# Mutating an antibody Fv against a Bacillota thioredoxin

The starting design was an antibody Fv modelled against thioredoxin, a small redox protein, from Bacillota. All structures and binding effects described here were computed rather than measured.

Target sequence: MAAIKITKHNFDQEVLNSKEPVLLDFWASWCGPCRMVAPTVEEIADEMEGTAKVGKINIDEESELASKFRIMSIPTLMVVKDGKVSATSVGVKPKKEILRMLEI

Starting design: VH: EVQLVESGGGLVQPGGSLRLSCAASGFTFSKYSMNWVRQAPGKGLEWVSWIYRNGRITYYADSVKGRFTISRDNAKNSLSLQMNSLRDEDTAVYYCARETDSPEYLGLDVWGQGTTVTVSS VL: DIQMTQSPSSVSASVGDRVTITCRASQGIYNYLAWYQQKPGKAPKFLIYAASKLQSGVPSRFSGSGSGTDFTLTISSLQPEDFATYYCLQDFDDLETFGGGTKVEIK

Predicted starting complex, target first:
């Protein structure tokens, strides 16, 4: 299953009310390092289908969500479990380190 | 005490199969990704395979892909390596190794003492 | 695949000497590099993580430096127990890669 586009309209349903852990990728089209992380995020979305959900938040389109989470730089990866932030990582990270953040 | 103990090594003919096991104790096994690393006689270390803590994701070195299968049983605190279609170049000491659970770095922080596999006619 | 070139393959040194070992990655790996020490007949021992951070219990005469592609392990004053083989390991991508090793032996 591909990563889900997260907006202010589906955030509660897809992230806060998710029964699975959710990995969020905060990104923008002008962000070179974000493009390095994107393939890894899509791989995790496919590999973890049924055990974790993966969402992408475009900070240029979703400034309210980016502000809510105090996103100061991108890429930022964030794990939400049971509606609460459990881990945050800034910058390019290897896949195995991202998988460790999920703790599943 | 944190400990990893490999077993299942032995002498086997080319084309044969072996299954290696690694028993984990002294830590919560299901919290850690695990690795197999081998060392041929007089040679350097060669990474063989990796498995994610929940068993859903595996990676293999090109030299063993298609022939070796890593697996884990978190209820039994055990890691396994099924080795098929063995070749002379698979002769080595095989170590299991634990990946750290640190959020800030990767590393193989606990190693077993190894089990020896000899592939010979 | 990321390839690791480790040099020298061996070095003869005396107790008290400064020893420098290098690893070069075929592409940038940031600081996702570790160093291991191995004595004959023993499993490797974890020395350094994140290129420069010492693992607990490792003597301060060991230090690591570098980022990107070029990395160095330095032993500032070689001790008798430091005669061993040293390996770097990159762990940035899905496939982990050891360097070829550097044997530090008595001159």
């Amino acid at each position: 299953m591909a990563a889900i586009k997260i907006t202010k309209h589906n955030f509660d349903q897809e992230v806060l009310n998710s029964k699975e852990p959710v990995l969020l990728d905060f990104w923008a089209s002008w962000c070179g390092p974000c493009r390095m992380v994107a393939p890894t995020v899509e791989e995790i979305a496919d590999e973890m289908e049924g055990t974790a959900k993966v969402g992408k938040i475009n900070i240029d389109e979703e400034s309210e969500l980016a502000s809510k989470f105090r996103i100061m730089s991108i890429p930022t990866l964030m794990v939400v479990k049971d509606g609460k932030v459990s881990a945050t990582s800034v910058g390019v990270k290897p896949k195995k380190e991202i998988l460790r953040m999920l703790e599943i | 005490e944190v400990q990893l103990v490999e077993s299942g090594g032995g002498l086997v003919q080319p084309g044969g199969s072996l299954r290696l096991s690694c028993a984990a104790s002294g830590f919560t096994f299901s919290k850690y990704s695990m690795n197999w690393v081998r060392q041929a006689p007089g040679k350097g270390l060669e990474w063989v395979s990796w498995i994610y803590r929940n068993g859903r994701i595996t990676y293999y070195a090109d030299s063993v892909k298609g022939r070796f299968t890593i697996s884990r049983d978190n209820a039994k605190n055990s890691l396994s390596l099924q080795m098929n279609s063995l070749r002379d170049e698979d002769t080595a000491v095989y170590y299991c190794a634990r990946e750290t659970d640190s959020p800030e770095y990767l590393g193989l922080d606990v190693w077993g003492q190894g089990t020896t596999v000899t592939v010979s006619s | 695949d990321i390839q690791m070139t480790q040099s020298p393959s061996s070095v003869s040194a005396s107790v008290g000497d400064r020893v420098t070992i290098t690893c070069r990655a075929s592409q940038g790996i940031y600081n996702y590099l570790a160093w291991y020490q191995q004595k004959p007949g023993k499993a490797p021992k974890f020395l350094i993580y994140a290129a420069s951070k010492l693992q607990s219990g490792v003597p301060s005469r060991f230090s690591g430096s570098g980022s990107g592609t070029d990395f160095t392990l330095t032993i500032s004053s070689l001790q008798p127990e430091d005669f061993a083989t040293y390996y770097c390991l990159q762990d940035f991508d899905d496939l982990e890669t050891f360097g070829g090793g550097t044997k530090v032996e008595i001159k």

Binder residues are marked HC (heavy chain) or LC (light chain) and numbered sequentially along each chain, not by an antibody scheme. Unmarked residues belong to the target.

The Fv sat across the target's last helix. HC Tyr52 and HC Ile57 lay against Met48 and Leu99, while LC Tyr32 and LC Phe92 covered Pro94. Between them, Lys96 rested against HC Trp50 and paired with LC Glu96, and the HC CDR3 backbone hydrogen-bonded to Arg100.

## HC asparagine 54 to serine

Introducing serine at HC 54 lowered predicted affinity. The asparagine had packed against Ile104 and hydrogen-bonded to its backbone, whereas serine found no lasting contact. HC Tyr52 and HC Arg53 also lost their packing on Ile104, suggesting a looser hold on the target's C-terminus. The starting design remained the baseline.

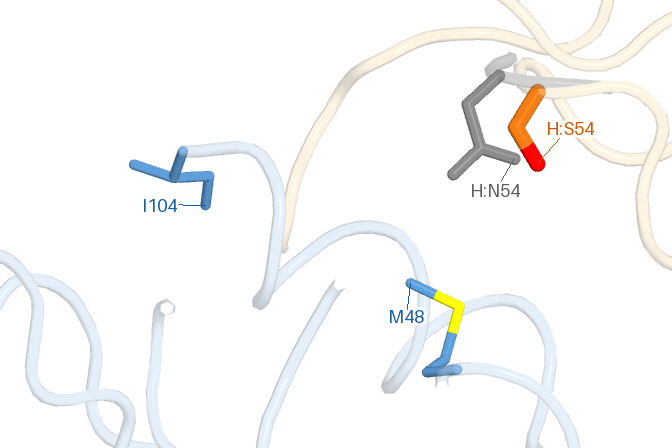
HC asparagine 54 to serine near Met48 and Ile104, with the old side chain gray, the new one orange and target residues blue. Dashes in these pictures mark polar contacts in a single prediction; only those that persist from model to model count as bonds in the text.

## HC serine 33 to glutamate and LC tyrosine 30 to phenylalanine

Predicted affinity for this double mutant went up, and it became the baseline. HC Glu33 brushed Arg100, where serine had made no steady contact. LC Phe30 settled against Met36 and Val92, which tyrosine had only grazed. Either charge complementarity or closer hydrophobic packing could have helped, but neither mutation was tested alone.

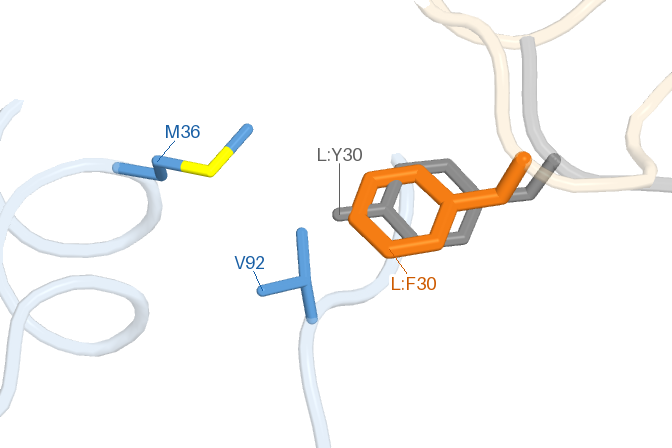
LC tyrosine 30 to phenylalanine, beside Met36 and Val92.

## HC tyrosine 52 to serine

With serine at HC 52, modelled binding held steady, and the baseline was kept. Serine still touched Ile104 but gave up tyrosine's packing on Met48 and Leu99 and its hydrogen bonds to the target backbone. HC Arg53 gained contact with Arg100, though the contacts did not readily explain why the losses cost so little.

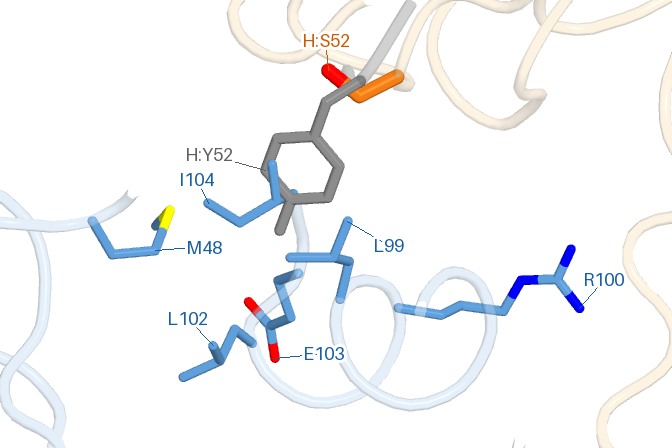
HC tyrosine 52 to serine, near Met48, Leu99, Arg100 and Ile104.

## LC phenylalanine 92 to tryptophan

Carrying tryptophan at LC 92, the modelled complex appeared more stable than the baseline, so the mutation was carried forward. Phenylalanine had covered Val92 and Pro94, and tryptophan reached Lys93 as well. Its larger ring probably buried more of the loop leading into the last helix.

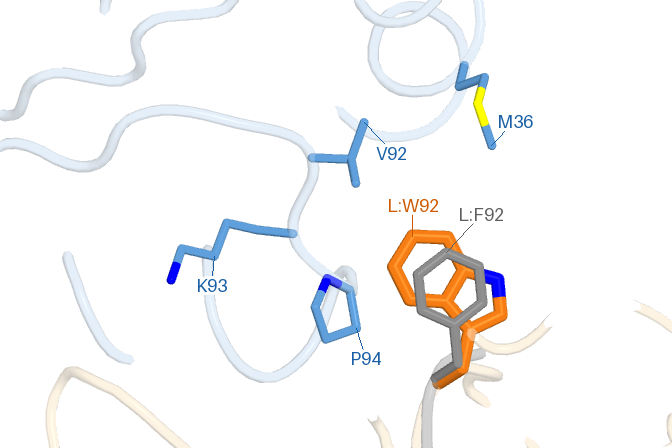
LC phenylalanine 92 to tryptophan, with Met36, Val92, Lys93 and Pro94.

## HC asparagine 54 to serine and LC tyrosine 32 to phenylalanine

Introducing these mutations together raised predicted affinity, and both joined the baseline. LC Phe32 lost tyrosine's packing and hydrogen bond with Glu97 and lay against Val92 and Pro94, a surface suited to a nonpolar ring. HC Asn54 had by now only skimmed Thr51 and Ile104, while its serine replacement hydrogen-bonded to the Ile104 backbone, as did HC Arg56.

The same serine had been unfavorable in the starting design. Its effect may have changed with its surroundings, or the LC mutation may have outweighed a remaining cost.

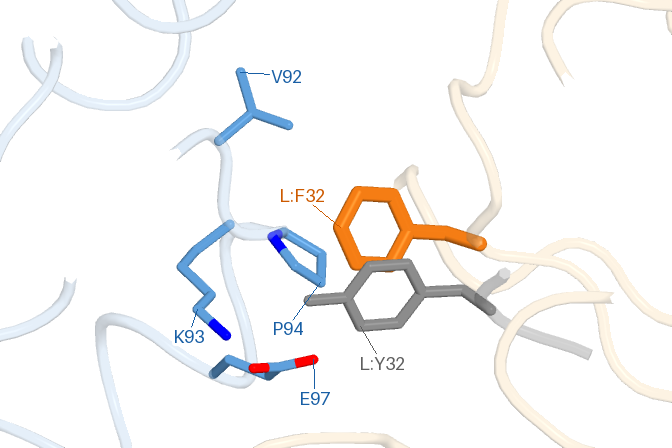
LC tyrosine 32 to phenylalanine, with Val92, Lys93, Pro94 and Glu97.

## HC leucine 106 to tyrosine and LC phenylalanine 32 to leucine

Predicted affinity for this design went down, and it was set aside. HC Tyr106 gained a hydrogen bond to Glu97 but lost leucine's contact with Lys96. The smaller LC Leu32 kept Pro94 but no longer reached Val92. Backbone hydrogen bonds from HC Ser102 to Arg100 and LC Asp94 to Lys96 also vanished, so new polar contacts apparently could not offset a disturbed fit.

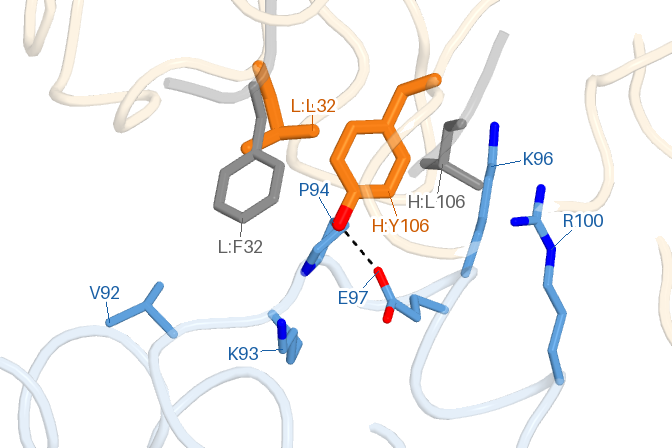
HC leucine 106 to tyrosine and LC phenylalanine 32 to leucine, near Val92, Pro94, Lys96 and Glu97.

## HC leucine 106 to lysine and LC aspartate 94 to arginine

With these mutations, computed binding weakened, and neither was kept. HC Lys106 formed a salt bridge with Glu97, but sat near the positive Arg100 and lost packing on Pro94 and Lys96. LC Arg94 removed aspartate's like-charge contacts with Glu43 and Glu47, yet replaced a salt bridge to Lys95 with another like-charge pairing. Added positive charge probably suited this basic stretch poorly.

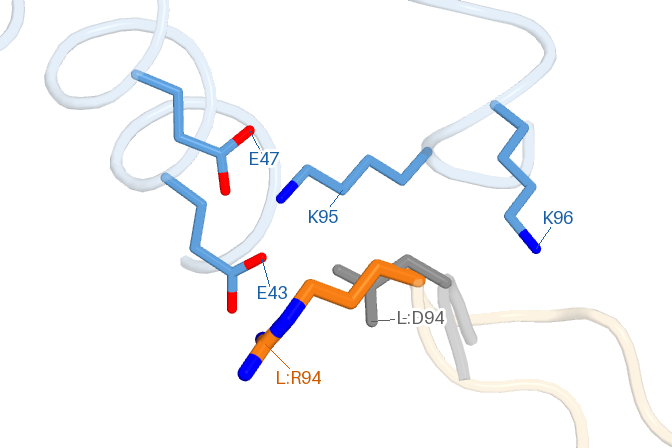
LC aspartate 94 to arginine, with Glu43, Glu47, Lys95 and Lys96.

## HC proline 103 to glutamate and LC phenylalanine 30 to isoleucine

Carrying this pair, the modelled complex appeared about as stable as the baseline, which stayed. HC Glu103 made a backbone hydrogen bond to Lys93, which proline had only brushed. LC Ile30 covered Met36 and Val92 as phenylalanine had, suggesting that this patch did not require an aromatic ring.

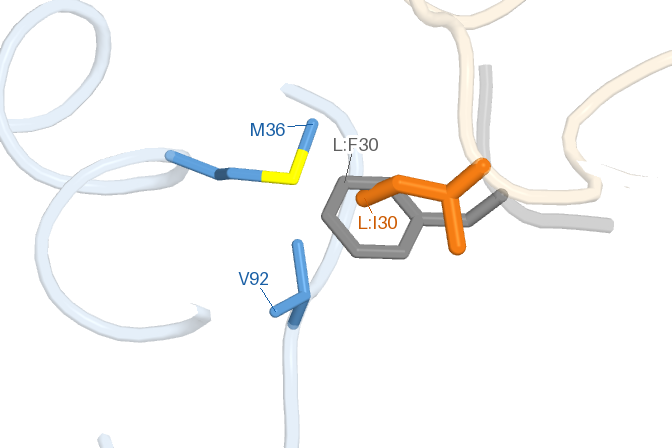
LC phenylalanine 30 to isoleucine, beside Met36 and Val92.

## HC tyrosine 52 to arginine

Introducing arginine at HC 52 sharply lowered predicted affinity, so tyrosine stayed. Arginine kept the Leu99 contacts but lost packing on Ile104 and hydrogen bonds to the Glu103 and Ile104 backbone. HC Ser54 also let go of Ile104. Since serine had been tolerated at HC 52 in an earlier baseline, losing the ring probably mattered less than fitting a long, positive side chain beside Leu99 and Arg100.

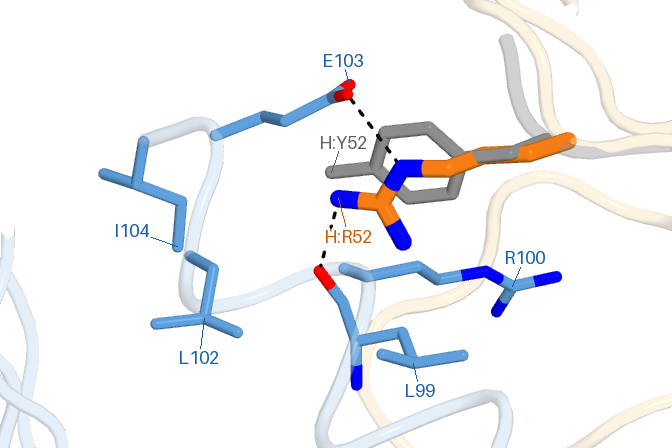
HC tyrosine 52 to arginine, near Leu99, Arg100, Glu103 and Ile104.

## HC arginine 56 to tyrosine and LC phenylalanine 30 to tyrosine

Predicted affinity for this design stayed about the same, and it was not adopted. HC Tyr56 packed against Ile104 in place of arginine's hydrogen bond. The restored LC Tyr30 kept contact with Met36 and Val92, hinting that its hydroxyl mattered little in this setting.

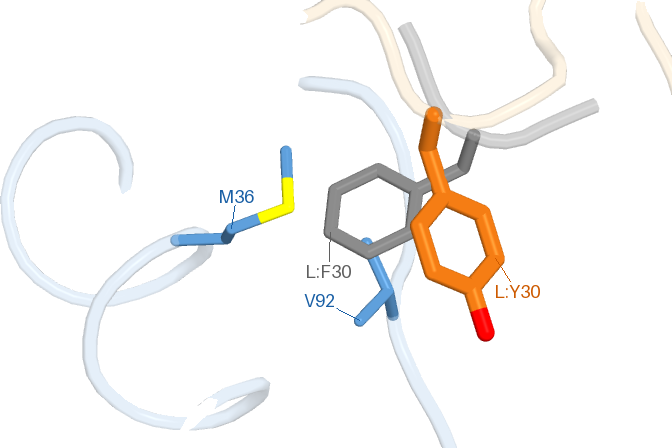
LC phenylalanine 30 to tyrosine, beside Met36 and Val92.

## HC glutamate 104 to serine

With serine at HC 104, expected binding held steady, leaving the baseline unchanged. Both side chains only grazed Lys93 and Glu97, so there was probably little to lose by shortening this residue and removing its charge.

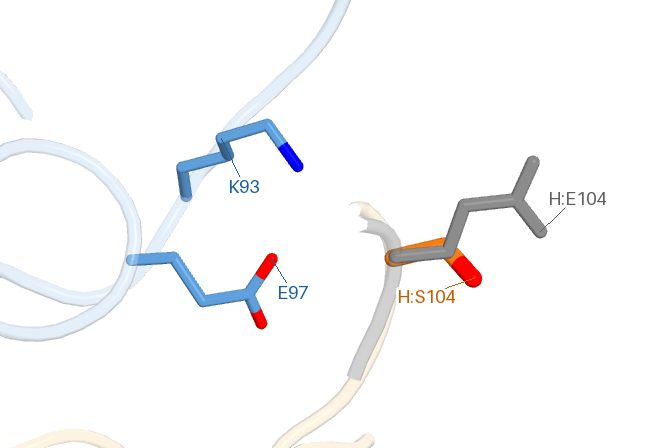
HC glutamate 104 to serine, near Lys93 and Glu97.

## LC aspartate 93 to asparagine

Carrying asparagine at LC 93, the complex was predicted to be about as stable as the baseline, which was retained. Aspartate had lightly touched Lys96, and its neutral counterpart brushed Lys95 too. A new backbone hydrogen bond between LC Trp92 and Lys95 brought no evident net benefit.

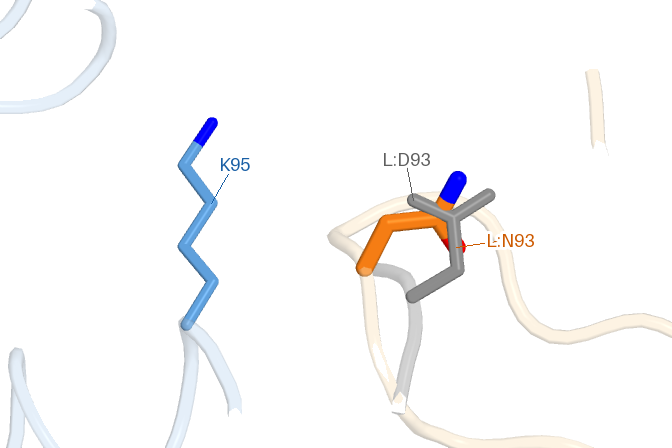
LC aspartate 93 to asparagine, near Lys95.

## HC glutamate 104 to arginine

Introducing arginine at HC 104 left predicted affinity about level, and glutamate was kept. Arginine skimmed Glu97 and lost the faint contact with Lys93. Tolerance of both serine and a charge reversal suggested that this side chain contributed little.

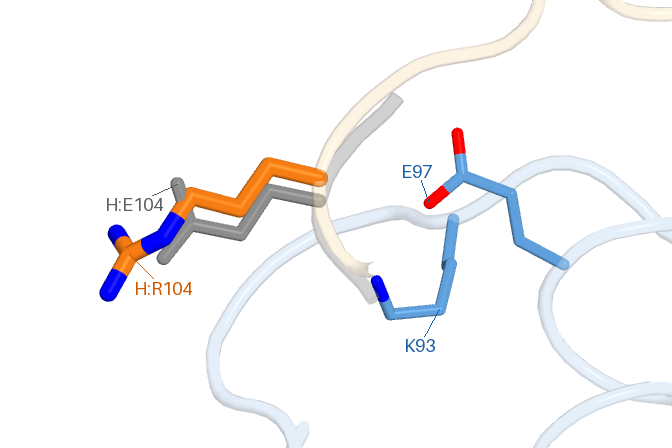
HC glutamate 104 to arginine, near Lys93 and Glu97.

## HC aspartate 101 to glutamine and LC glutamate 96 to aspartate

Computed affinity for this pair stayed about the same, and neither mutation was carried forward. HC Gln101, like aspartate, scarcely touched Arg100. LC Asp96 preserved the salt bridge to Lys96, so the shorter acid apparently still had enough reach.

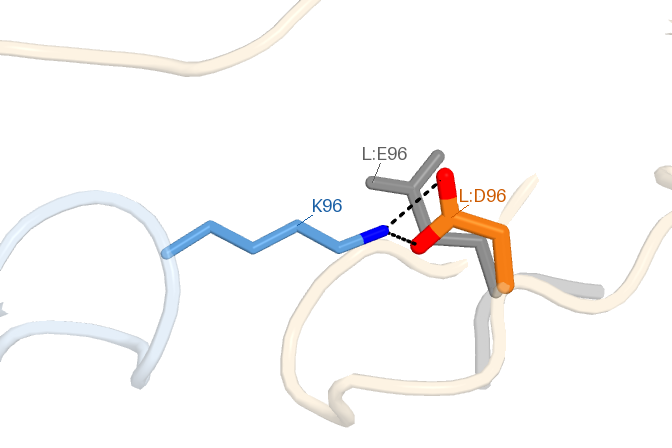
LC glutamate 96 to aspartate, beside Lys96.

## HC glutamate 99 to tryptophan and LC aspartate 91 to isoleucine

With both acids replaced, modelled binding held steady, and the baseline stood. HC Trp99 traded a faint Arg100 contact for a hydrogen bond to Glu97, while LC Ile91 remained at the fringe of Pro94. Lost contacts from HC Ser102 to Arg100 and HC Leu106 to Lys96 may have cancelled any gain.

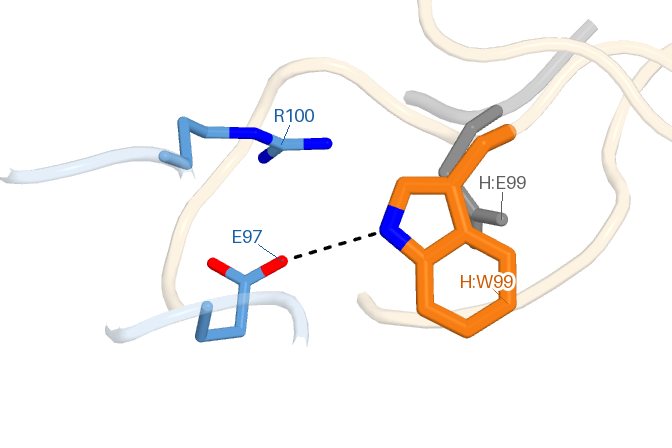
HC glutamate 99 to tryptophan, with Glu97 and Arg100.

## HC tryptophan 50 to lysine and HC isoleucine 57 to tryptophan

Carrying these mutations, the modelled complex appeared far less stable than the baseline, and both were dropped. HC Trp50 had lain against Lys96 and Leu99, and HC Ile57 against Met48 and Leu99. The mutant could not be placed reliably, so its contacts were unknown. Repulsion from Lys96 and crowding near Met48 were possible causes.

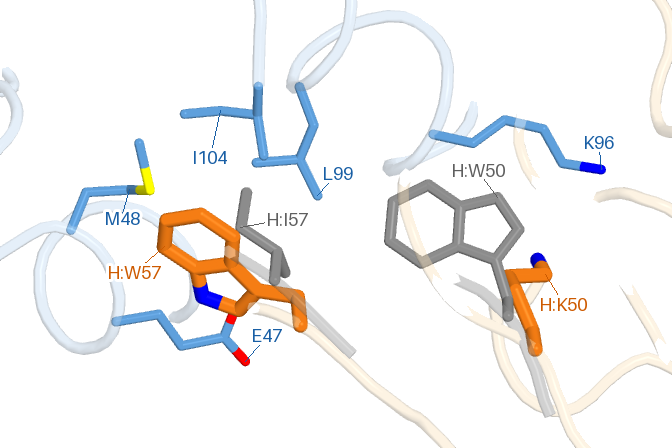
HC tryptophan 50 to lysine and HC isoleucine 57 to tryptophan, near Met48, Lys96 and Leu99.

## The final design

The best design combined HC serine 33 to glutamate, HC asparagine 54 to serine, LC tyrosines 30 and 32 to phenylalanine, and LC phenylalanine 92 to tryptophan. Its predicted binding was far better than the starting design's. The interface was modelled with confidence and included a salt bridge from HC Glu33 to Arg100.

Final design: VH: EVQLVESGGGLVQPGGSLRLSCAASGFTFSKYEMNWVRQAPGKGLEWVSWIYRSGRITYYADSVKGRFTISRDNAKNSLSLQMNSLRDEDTAVYYCARETDSPEYLGLDVWGQGTTVTVSS VL: DIQMTQSPSSVSASVGDRVTITCRASQGIFNFLAWYQQKPGKAPKFLIYAASKLQSGVPSRFSGSGSGTDFTLTISSLQPEDFATYYCLQDWDDLETFGGGTKVEIK

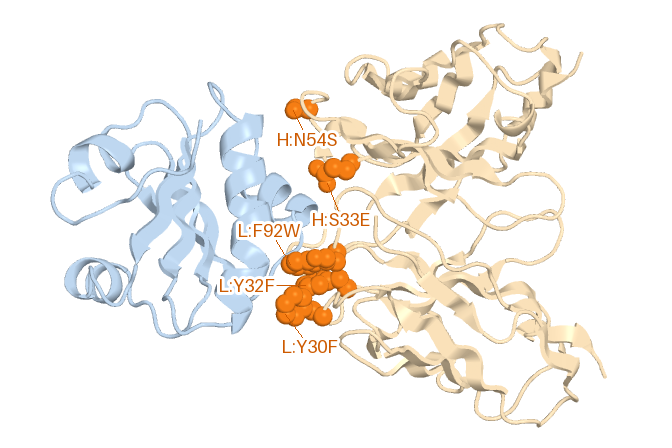
The final complex, with the target pale blue, the binder pale orange and side chains that differ from the start as orange spheres.

## What this target wants from a binder

The predictions favored hydrophobic cover over Met36, Val92 and Pro94: tryptophan at LC 92, the only gain isolated by a single mutation, alongside phenylalanine at LC 32 and an aromatic or branched side chain at LC 30. The favored designs also kept HC Trp50 and HC Ile57 around Leu99, HC Tyr59 against Lys95, and HC Leu106 against Lys96.

Acids at LC 94, LC 96 and HC 33 matched Lys95, Lys96 and Arg100, with the HC CDR3 backbone also holding Arg100. Hydrogen-bonding residues at HC 52, 54 and 56 engaged the target's C-terminal backbone, though not every bond appeared essential. Peripheral positions such as HC 104 and LC 93 tolerated change without benefit.

The predictions argued most clearly against arginine at HC 52. On the weaker evidence of paired mutations, they also disfavored positive charge at HC 50, HC 106 or LC 94, bulky rings at HC 57 or HC 106, and a smaller side chain at LC 32.